# Fitting a nanobody to the strands and helix of a YgiT family protein

How does a binder cover greasy side chains while also satisfying the exposed backbone and negative charge that lie among them? That is the problem posed by this site on a putative zinc finger/helix-turn-helix YgiT family protein from Burkholderiales. Our binder is a 114-residue nanobody. Every structure here is predicted, and every binding outcome is computed from those structures rather than measured.

The target sequence: MKCPVCGATELVRDTRNIPFSYKGRTTIVSDVTGEFCDACGESLLAPDDAARWMKEIHDFKRGVDATLARAGNRPTK

The starting nanobody: DVQLQESGGGLVQAGGSLRLSCAASGSDSFFLNQGWWRQAPGKEREFVARILGYGDTKLADSVKGRFTISIDSAENTLALQMNRLKPEDTAVYYCFASISERYWGQGTQVTVSS

Backbone model:
């Protein structure tokens, strides 16, 4: 299938480790299967991998927010 | 169920600037790709810009140096800053987001007068 964004090349079915950044912190979601465009970076995940991606990113964001809230909420006694 | 809503379109004179925004409802968790496409009257829809979850960006050659794509982490909104606008930038601008499927907004009109 041609890349729907750029049309320059066909999507490649592969399994990759994909990084994600939030508020200066980075995580990597491992072993994500999908179709990828090596020309423009477009990607579509298989349904089960998309579900896992969303859960892991949600958990990552919540963890980052909790850490920043604790750092900012340290009263001196 | 994801819904995307664009804002910030309008009429501007050539050389001017606009900032488009796109808000996603239904999920805080994010898409592998987010970006903008546009469609001028009588033409096929064309790619404008996209940003990946780790911040990598790509812009179409026709807008490089003039447009900037970003995600506002505080508002969790996708933005497109459009500077030095030209009449040929006149189009309906659609935001998109994808993960296992592609989601599209309704579109916002940008009109650049000479």
């Amino acid at each position: 299938m041609k890349c729907p964004v750029c049309g320059a090349t066909e999507l490649v079915r592969d399994t990759r480790n994909i990084p994600f950044s939030y508020k200066g912190r980075t995580t990597i979601v491992s072993d994500v299967t999908g179709e990828f465009c090596d020309a423009c970076g477009e990607s579509l995940l298989a349904p089960d991998d998309a579900a896992r991606w969303m859960k892991e990113i949600h958990d990552f964001k919540r963890g980052v927010d909790a850490t920043l809230a604790r750092a900012g909420n340290r009263p001196t006694k | 169920d994801v819904q995307l809503q664009e804002s910030g379109g309008g009429l501007v004179q050539a050389g001017g600037s606009l900032r488009l925004s796109c808000a996603a409802s239904g999920s805080d968790s994010f898409f592998l790709n987010q970006g903008w496409w546009r469609q001028a009257p009588g033409k096929e829809r064309e790619f404008v810009a996209r940003i990946l979850g780790y911040g990598d960006t790509k812009l179409a050659d026709s807008v490089k140096g003039r447009f900037t794509i970003s995600i506002d982490s505080a508002e969790n909104t996708l933005a497109l800053q459009m500077n030095r606008l030209k009449p040929e930038d006149t189009a309906v601008y659609y935001c998109f987001a994808s993960i296992s499927e592609r989601y599209w907004g309704q579109g916002t009109q940008v009109t650049v007068s000479s």

Numbering runs sequentially along each chain, without an antibody scheme. At the start, the binder's CDR1 loop rests Leu32 against the target's Ile18, Ser43, Leu45 and Trp53. Binder Gly53 in CDR2 and Ile99 in CDR3 pair backbones with target Ser21 and Leu45, respectively, while binder Asn33, Ser98 and Arg102 engage target Glu42.

Each mutant is made from, and compared with, the best design so far: the incumbent.

## 1. D28E

Is the predicted effect of D28E on affinity positive, negative or null? Essentially null. Binder Asp28 has no steady partner, while the longer glutamate hydrogen-bonds to target His58. Target Lys61 trades packing with binder Phe30 for a bond to binder Ser29's backbone. The starting design stays.

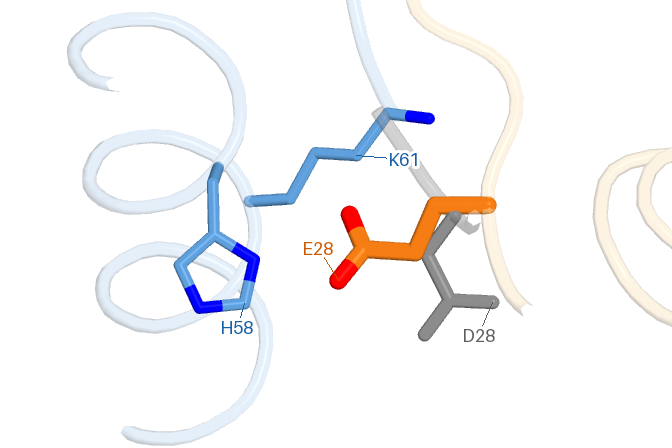
D28E, with the old side chain gray, the new one orange, and target His58 and Lys61 blue. These views use one predicted model apiece and draw its polar contacts as dashes; the text follows the consensus of the predictions, so the two can differ.

## 2. S100L

Following S100L, how does the binder compare with the incumbent? It is predicted to bind worse. In CDR3, Ser100 only grazes target Leu44, Leu45, Pro47 and Ala50. Leucine seems a natural match for such nonpolar neighbors, but the mutant cannot be placed reliably, leaving the cause unclear.

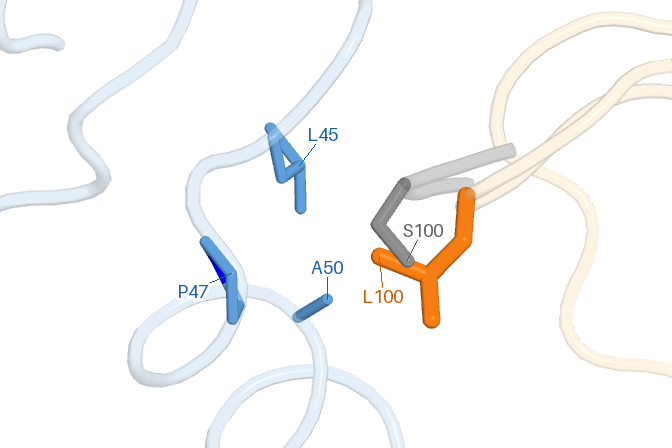
S100L beside target Leu45, Pro47 and Ala50.

## 3. Y54N

What binding outcome should we expect from Y54N? Likely comparable, so the incumbent stays. Binder Tyr54 lies against target Pro19 and Phe20. Asparagine keeps only the proline contact, while binder Arg50 picks up target Gly41. The aromatic ring appears dispensable.

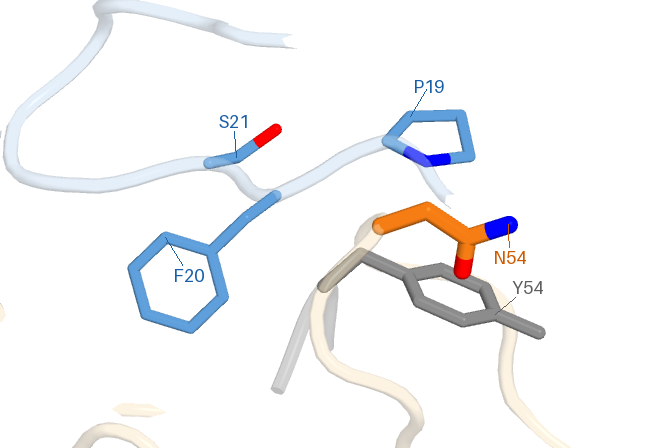
Y54N with target Pro19, Phe20 and Ser21.

## 4. S29Q and S100W

Which way does predicted binding move with S29Q and S100W? Downward. Binder Ser29 normally touches target Met54, and Ser100 sits at the interface's edge. With both enlarged, no dependable binding arrangement emerges, and either mutation could be responsible.

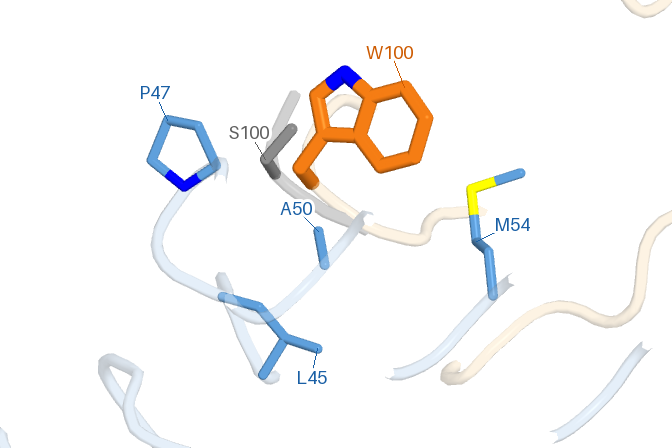
S100W near target Leu45, Pro47, Ala50 and Met54.

## 5. R50P

Does R50P raise, lower or preserve computed affinity? It roughly preserves it, and the incumbent stands. Proline gives up binder Arg50's hydrogen bond to the target's Cys40 backbone. Bonds to target Trp53 and Ser21 also vanish, along with packing against Pro19. The contacts do not explain why this costs so little.

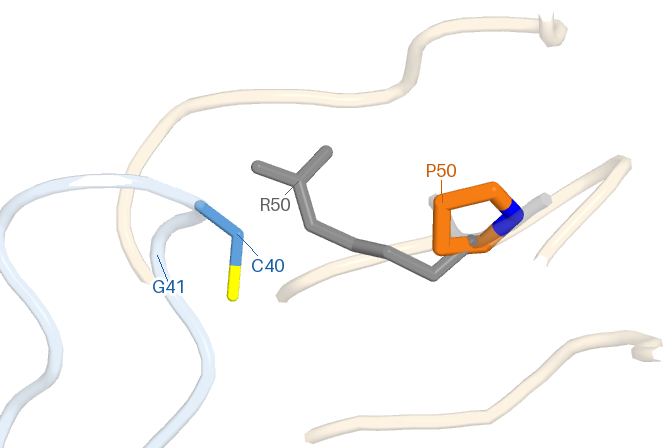
R50P opposite target Cys40 and Gly41.

## 6. F30L and S100T

With F30L and S100T, how does the binder measure up? It is predicted to bind comparably, and neither mutation is kept. Binder Phe30 bonds through its backbone to target Trp53 and touches Lys61; leucine instead lies along the target helix at Trp53, Met54, Ile57 and His58. Binder Thr100 remains peripheral.

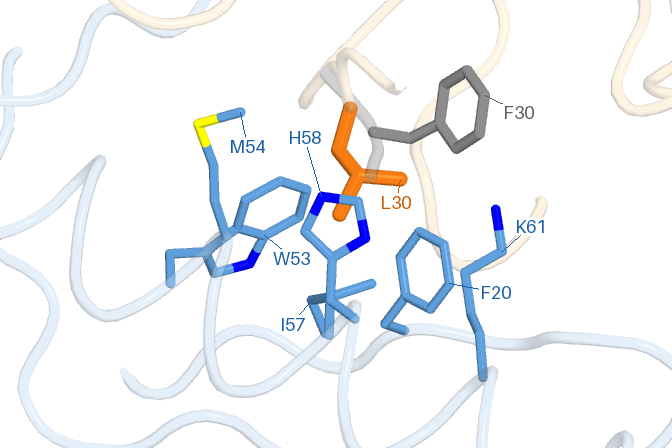
F30L among target Trp53, Met54, Ile57, His58 and Lys61.

## 7. R102P

What is the expected result of R102P? Greatly improved binding, making this the new incumbent. Binder Arg102 leans on target Pro4 and Leu44 and forms a salt bridge with Glu42. Proline keeps the packing and loses the bridge. Because its ring restricts the backbone, it may hold CDR3 in a suitable shape, a benefit that contacts alone would not reveal.

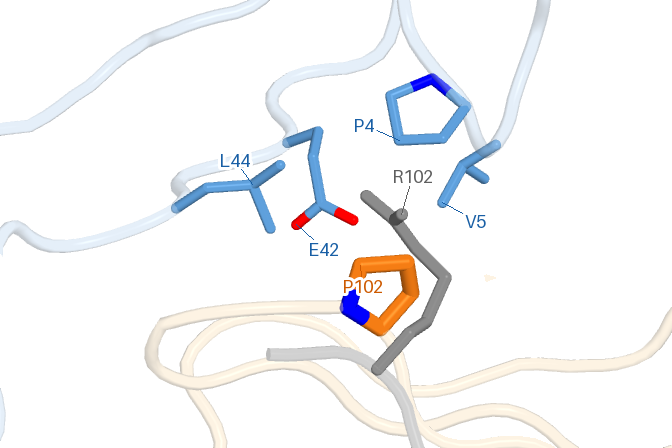
R102P with target Pro4, Val5, Glu42 and Leu44.

## 8. F96Y

In which direction does F96Y shift modelled binding? Sharply downward. Binder Phe96 and its tyrosine replacement both meet target Val5, so the contacts offer no explanation. Perhaps the added hydroxyl is costly to bury without a hydrogen-bonding partner.

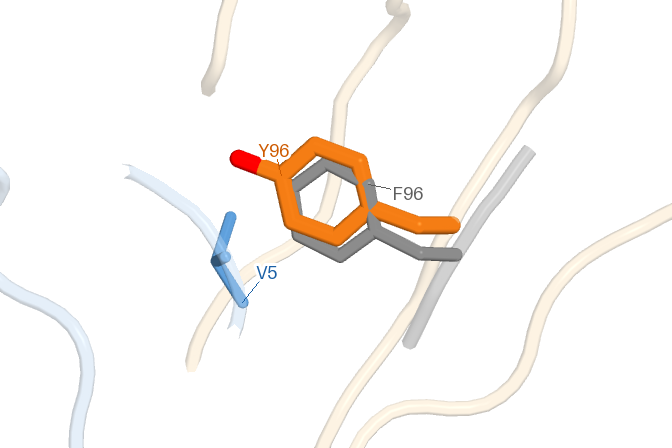
F96Y next to target Val5.

## 9. F30I and S98T

Is the computed effect of F30I with S98T positive, negative or null? Strongly negative. In the incumbent, Phe30 covers the target helix and Ser98 hydrogen-bonds to target Glu42. The mutant's placement is uncertain. Both replacements branch close to the backbone and might cause crowding, but their effects cannot be separated.

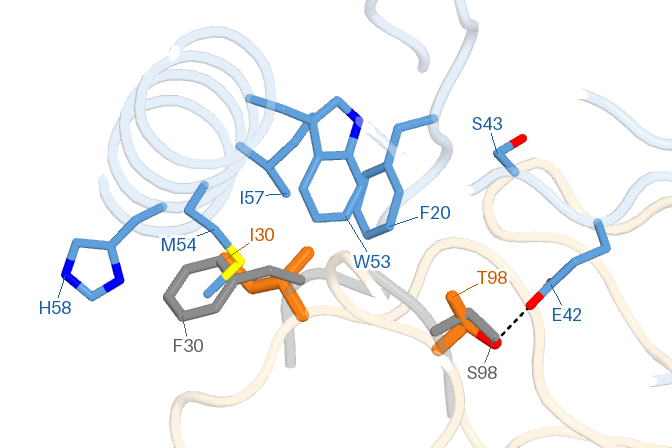
F30I and S98T with target Glu42, Trp53, Met54, Ile57 and His58.

## 10. G53Q and S98R

After G53Q and S98R, how does the binder compare? It is predicted to bind far worse, with no trustworthy model of the complex. Binder Gly53 and Ser98 are small residues bonded to target Ser21 and Glu42, respectively. Long side chains may not fit at one or both spots.

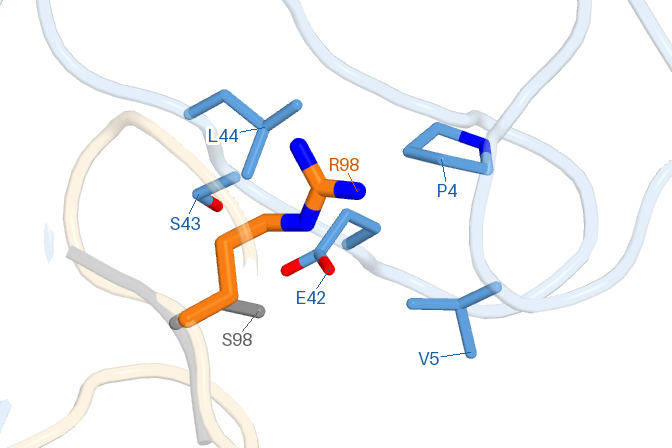
S98R laid onto the earlier design's pose, near target Val5, Glu42, Ser43 and Leu44.

## 11. S98Q

What should we expect from S98Q alone? Likely much weaker binding. Glutamine can donate hydrogen bonds, as binder Ser98 does to target Glu42, yet the mutant finds no convincing fit. This isolated mutation suggests that serine's small size matters as well as its polarity.

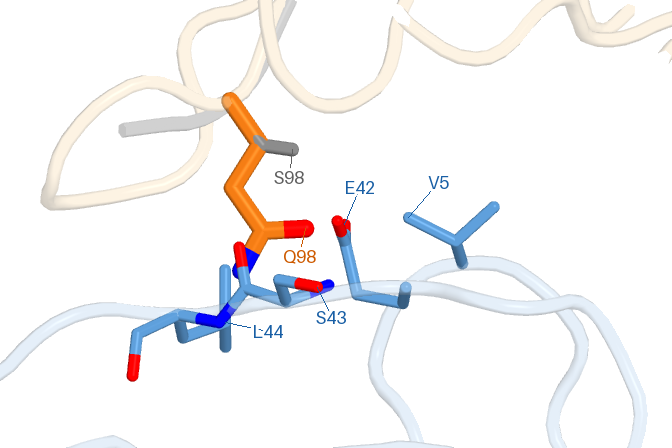
S98Q overlaid on the earlier design's pose, with target Val5, Glu42, Ser43 and Leu44.

## 12. S100I and E101Q

Where do S100I and E101Q take predicted binding? Upward, and both join the incumbent. Binder Ile100 settles against target Ala50, which serine only skims, while Gln101 brushes target Leu44 just as glutamate does. The gain could come from added hydrophobic contact, the removed charge, or both.

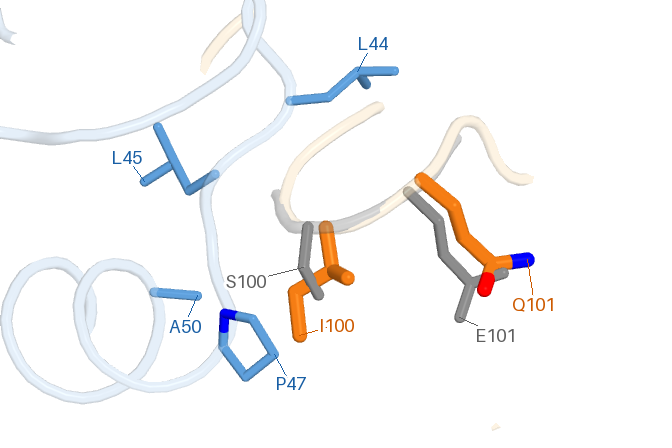
S100I and E101Q beside target Leu44, Leu45, Pro47 and Ala50.

## 13. D28I

Is D28I positive, negative or neutral for predicted affinity? Negative. In this incumbent, Asp28 forms a salt bridge with target Lys61. Isoleucine exchanges it for contact with target Met54, and the neighboring binder backbone loses its bonds to target Lys61 and Trp53. The new packing apparently fails to repay those polar losses.

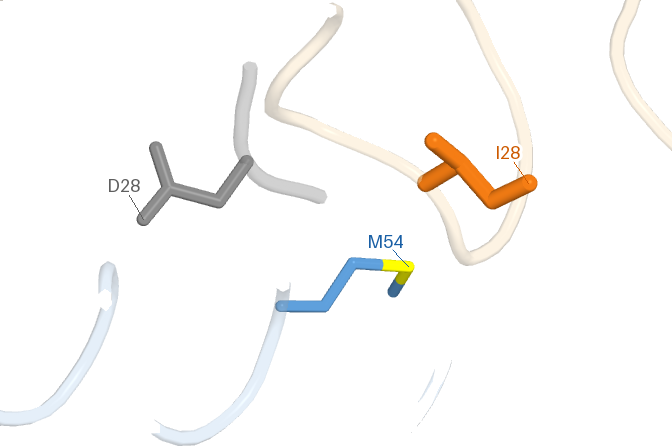
D28I near target Met54, with the old binder laid onto the new pose.

## 14. Y54Q

How does the Y54Q mutant compare with the incumbent? It is predicted to bind far worse. Binder Tyr54 covers target Pro19 and Phe20 and bonds through its backbone to Ser21, whereas the glutamine mutant has no well-defined placement. Since asparagine is tolerated in an earlier design, losing the ring is probably not the whole story.

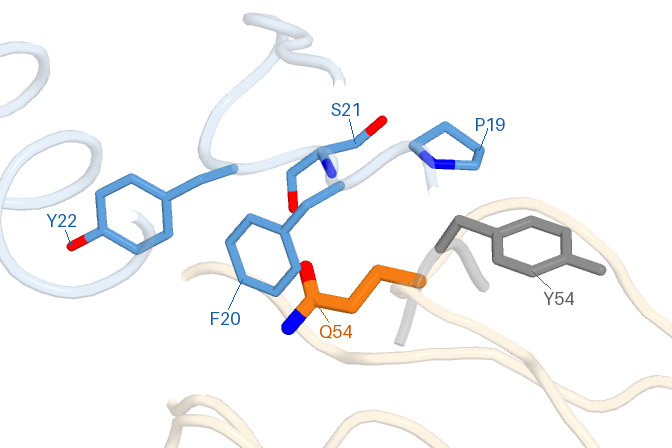
Y54Q alongside target Pro19, Phe20, Ser21 and Tyr22.

## 15. F96S and P102W

What is the forecast for F96S with P102W? Binding is likely to be severely impaired. Binder Phe96 and Pro102 both contact target Val5, with the proline also reaching Pro4 and Leu44. The mutant's geometry is unreliable, but serine could leave a gap, and tryptophan could crowd the patch or loosen the loop.

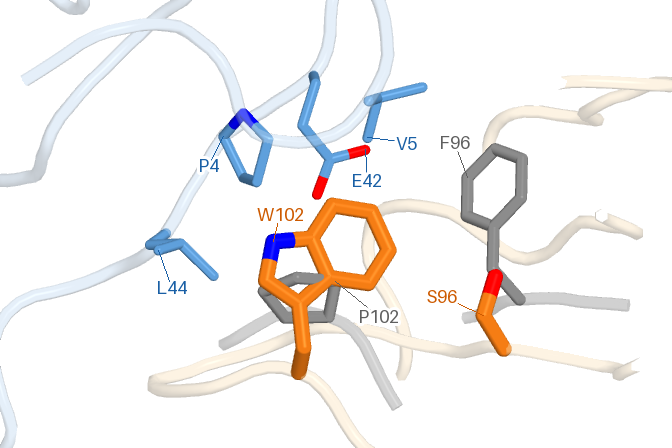
F96S and P102W around target Pro4, Val5, Glu42 and Leu44.

## 16. N33Y and P102I

Which way does computed binding go with N33Y and P102I? Steeply downward, and the complex cannot be modelled with confidence. The pair replaces both binder Asn33, a compact hydrogen-bond partner for target Glu42, and the proline that may stiffen CDR3. Either loss could account for the drop.

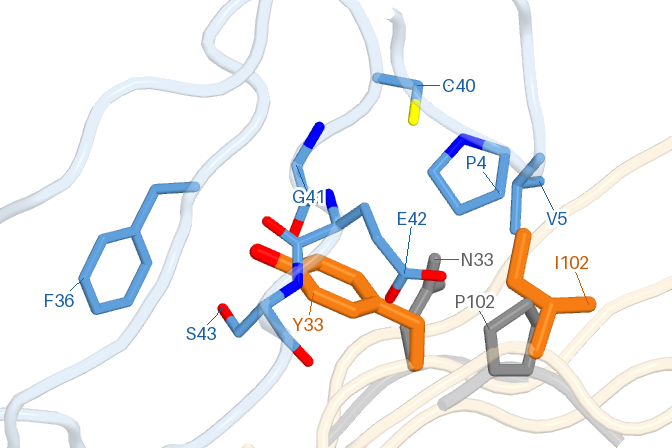
N33Y and P102I laid onto the earlier design's pose, near target Pro4, Val5, Phe36 and Glu42.

## 17. G53S and Y54D

Is the predicted effect of G53S with Y54D positive, negative or null? Positive, and this mutant becomes the incumbent. Binder Ser53 keeps glycine's backbone pairing with target Ser21, adds a hydrogen bond to the target's Pro19 backbone, and nestles against its Phe20 and Trp53. Binder Asp54 retains target Pro19 and Ser21 but releases Phe20. Serine's added contacts are a plausible cause, though neither mutation is tested alone.

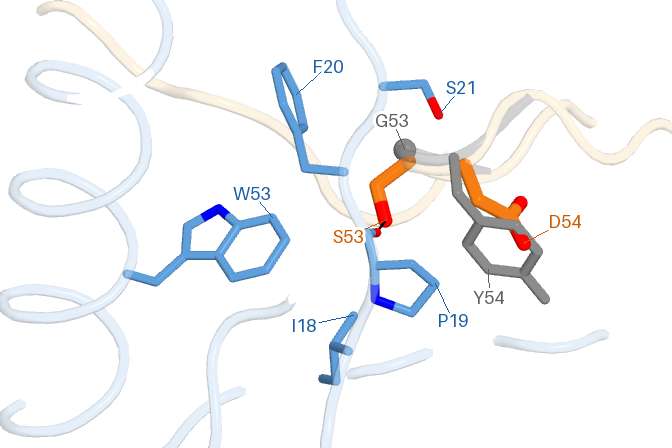
G53S and Y54D with target Ile18, Pro19, Phe20, Ser21 and Trp53.

## 18. D28R and S53N

Following D28R and S53N, how does the binder fare? It is predicted to bind far worse. Binder Asn53 loses serine's bond to the target's Pro19 backbone while keeping its other contacts. Binder Asp28 now only grazes target Met54, and arginine finds no stable partner. The lost bond or positive charge near target Lys61 might be responsible.

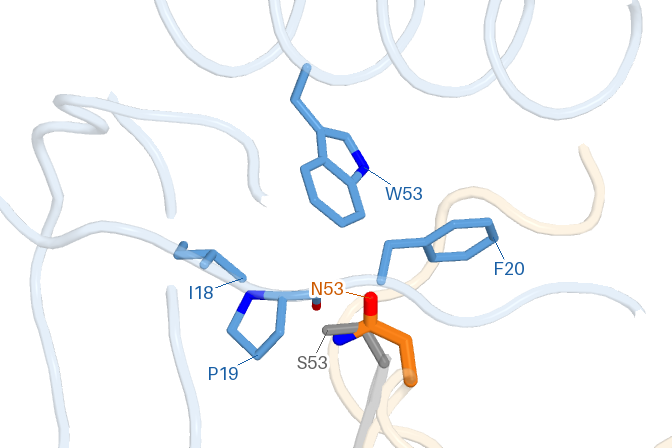
S53N among target Ile18, Pro19, Phe20 and Trp53.

## 19. I99L

What outcome is expected for I99L? Likely comparable binding, so isoleucine stays. Both residues pair backbones with target Leu45 and rest against its Ala50 and Met54, suggesting that either hydrophobic shape serves.

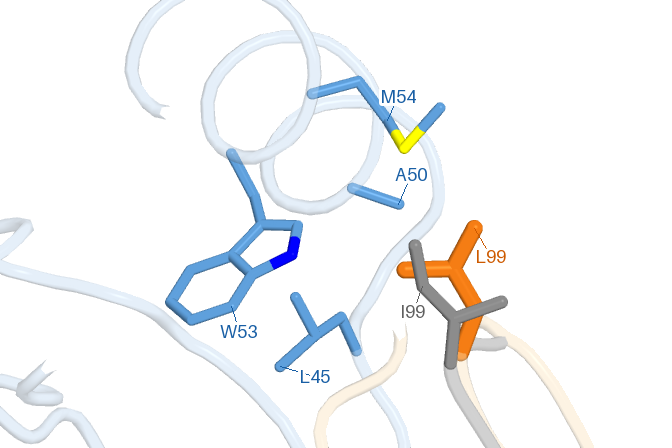
I99L beside target Leu45, Ala50, Trp53 and Met54.

## What this target wants

The best design carries G53S, Y54D, S100I, E101Q and R102P. Its interface is confidently modelled, and it is predicted to bind far better than the start.

Its sequence: DVQLQESGGGLVQAGGSLRLSCAASGSDSFFLNQGWWRQAPGKEREFVARILSDGDTKLADSVKGRFTISIDSAENTLALQMNRLKPEDTAVYYCFASIIQPYWGQGTQVTVSS

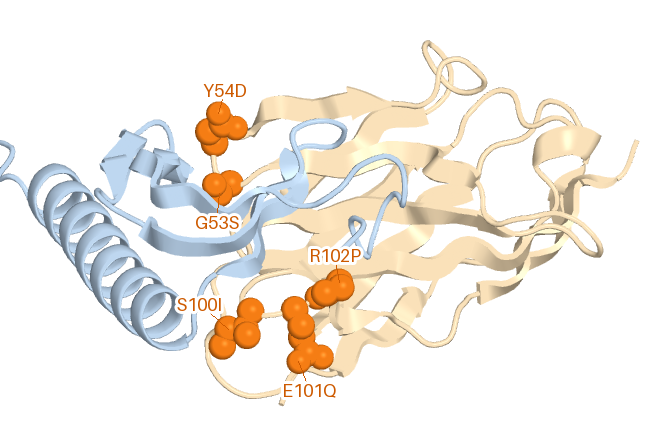
The final complex, with the target pale blue, the binder pale orange, and side chains that differ from the start as orange spheres.

Along the target's strands, the predictions favor compact polar residues. Binder Ser53 satisfies exposed backbone, while Asn33 and Ser98 hydrogen-bond to target Glu42, which appears not to need a salt bridge. Every mutant that enlarges either serine fares far worse, although only S98Q isolates the effect. Binder position 54 accommodates tyrosine, asparagine or, alongside Ser53, aspartate, but glutamine is disfavored.

Around these bonds, the predictions favor well-fitted nonpolar groups. Binder Phe30 and Ile99 cover the helix, with leucine an alternative at 99, and Leu32 bridges helix and strands. Binder Trp37, Phe96, Pro102 and Trp104 surround target Val5. Proline at 102 gives the only large gain from a single mutation, while adding a hydroxyl at 96 is best avoided.

The predictions do not reward hydrophobicity everywhere. Binder position 28 does better with an acidic residue than with isoleucine. At binder position 100, threonine and isoleucine appear in comparable or improved mutants, and leucine and tryptophan in worse ones, hinting that this spot prefers added bulk to branch close to the backbone.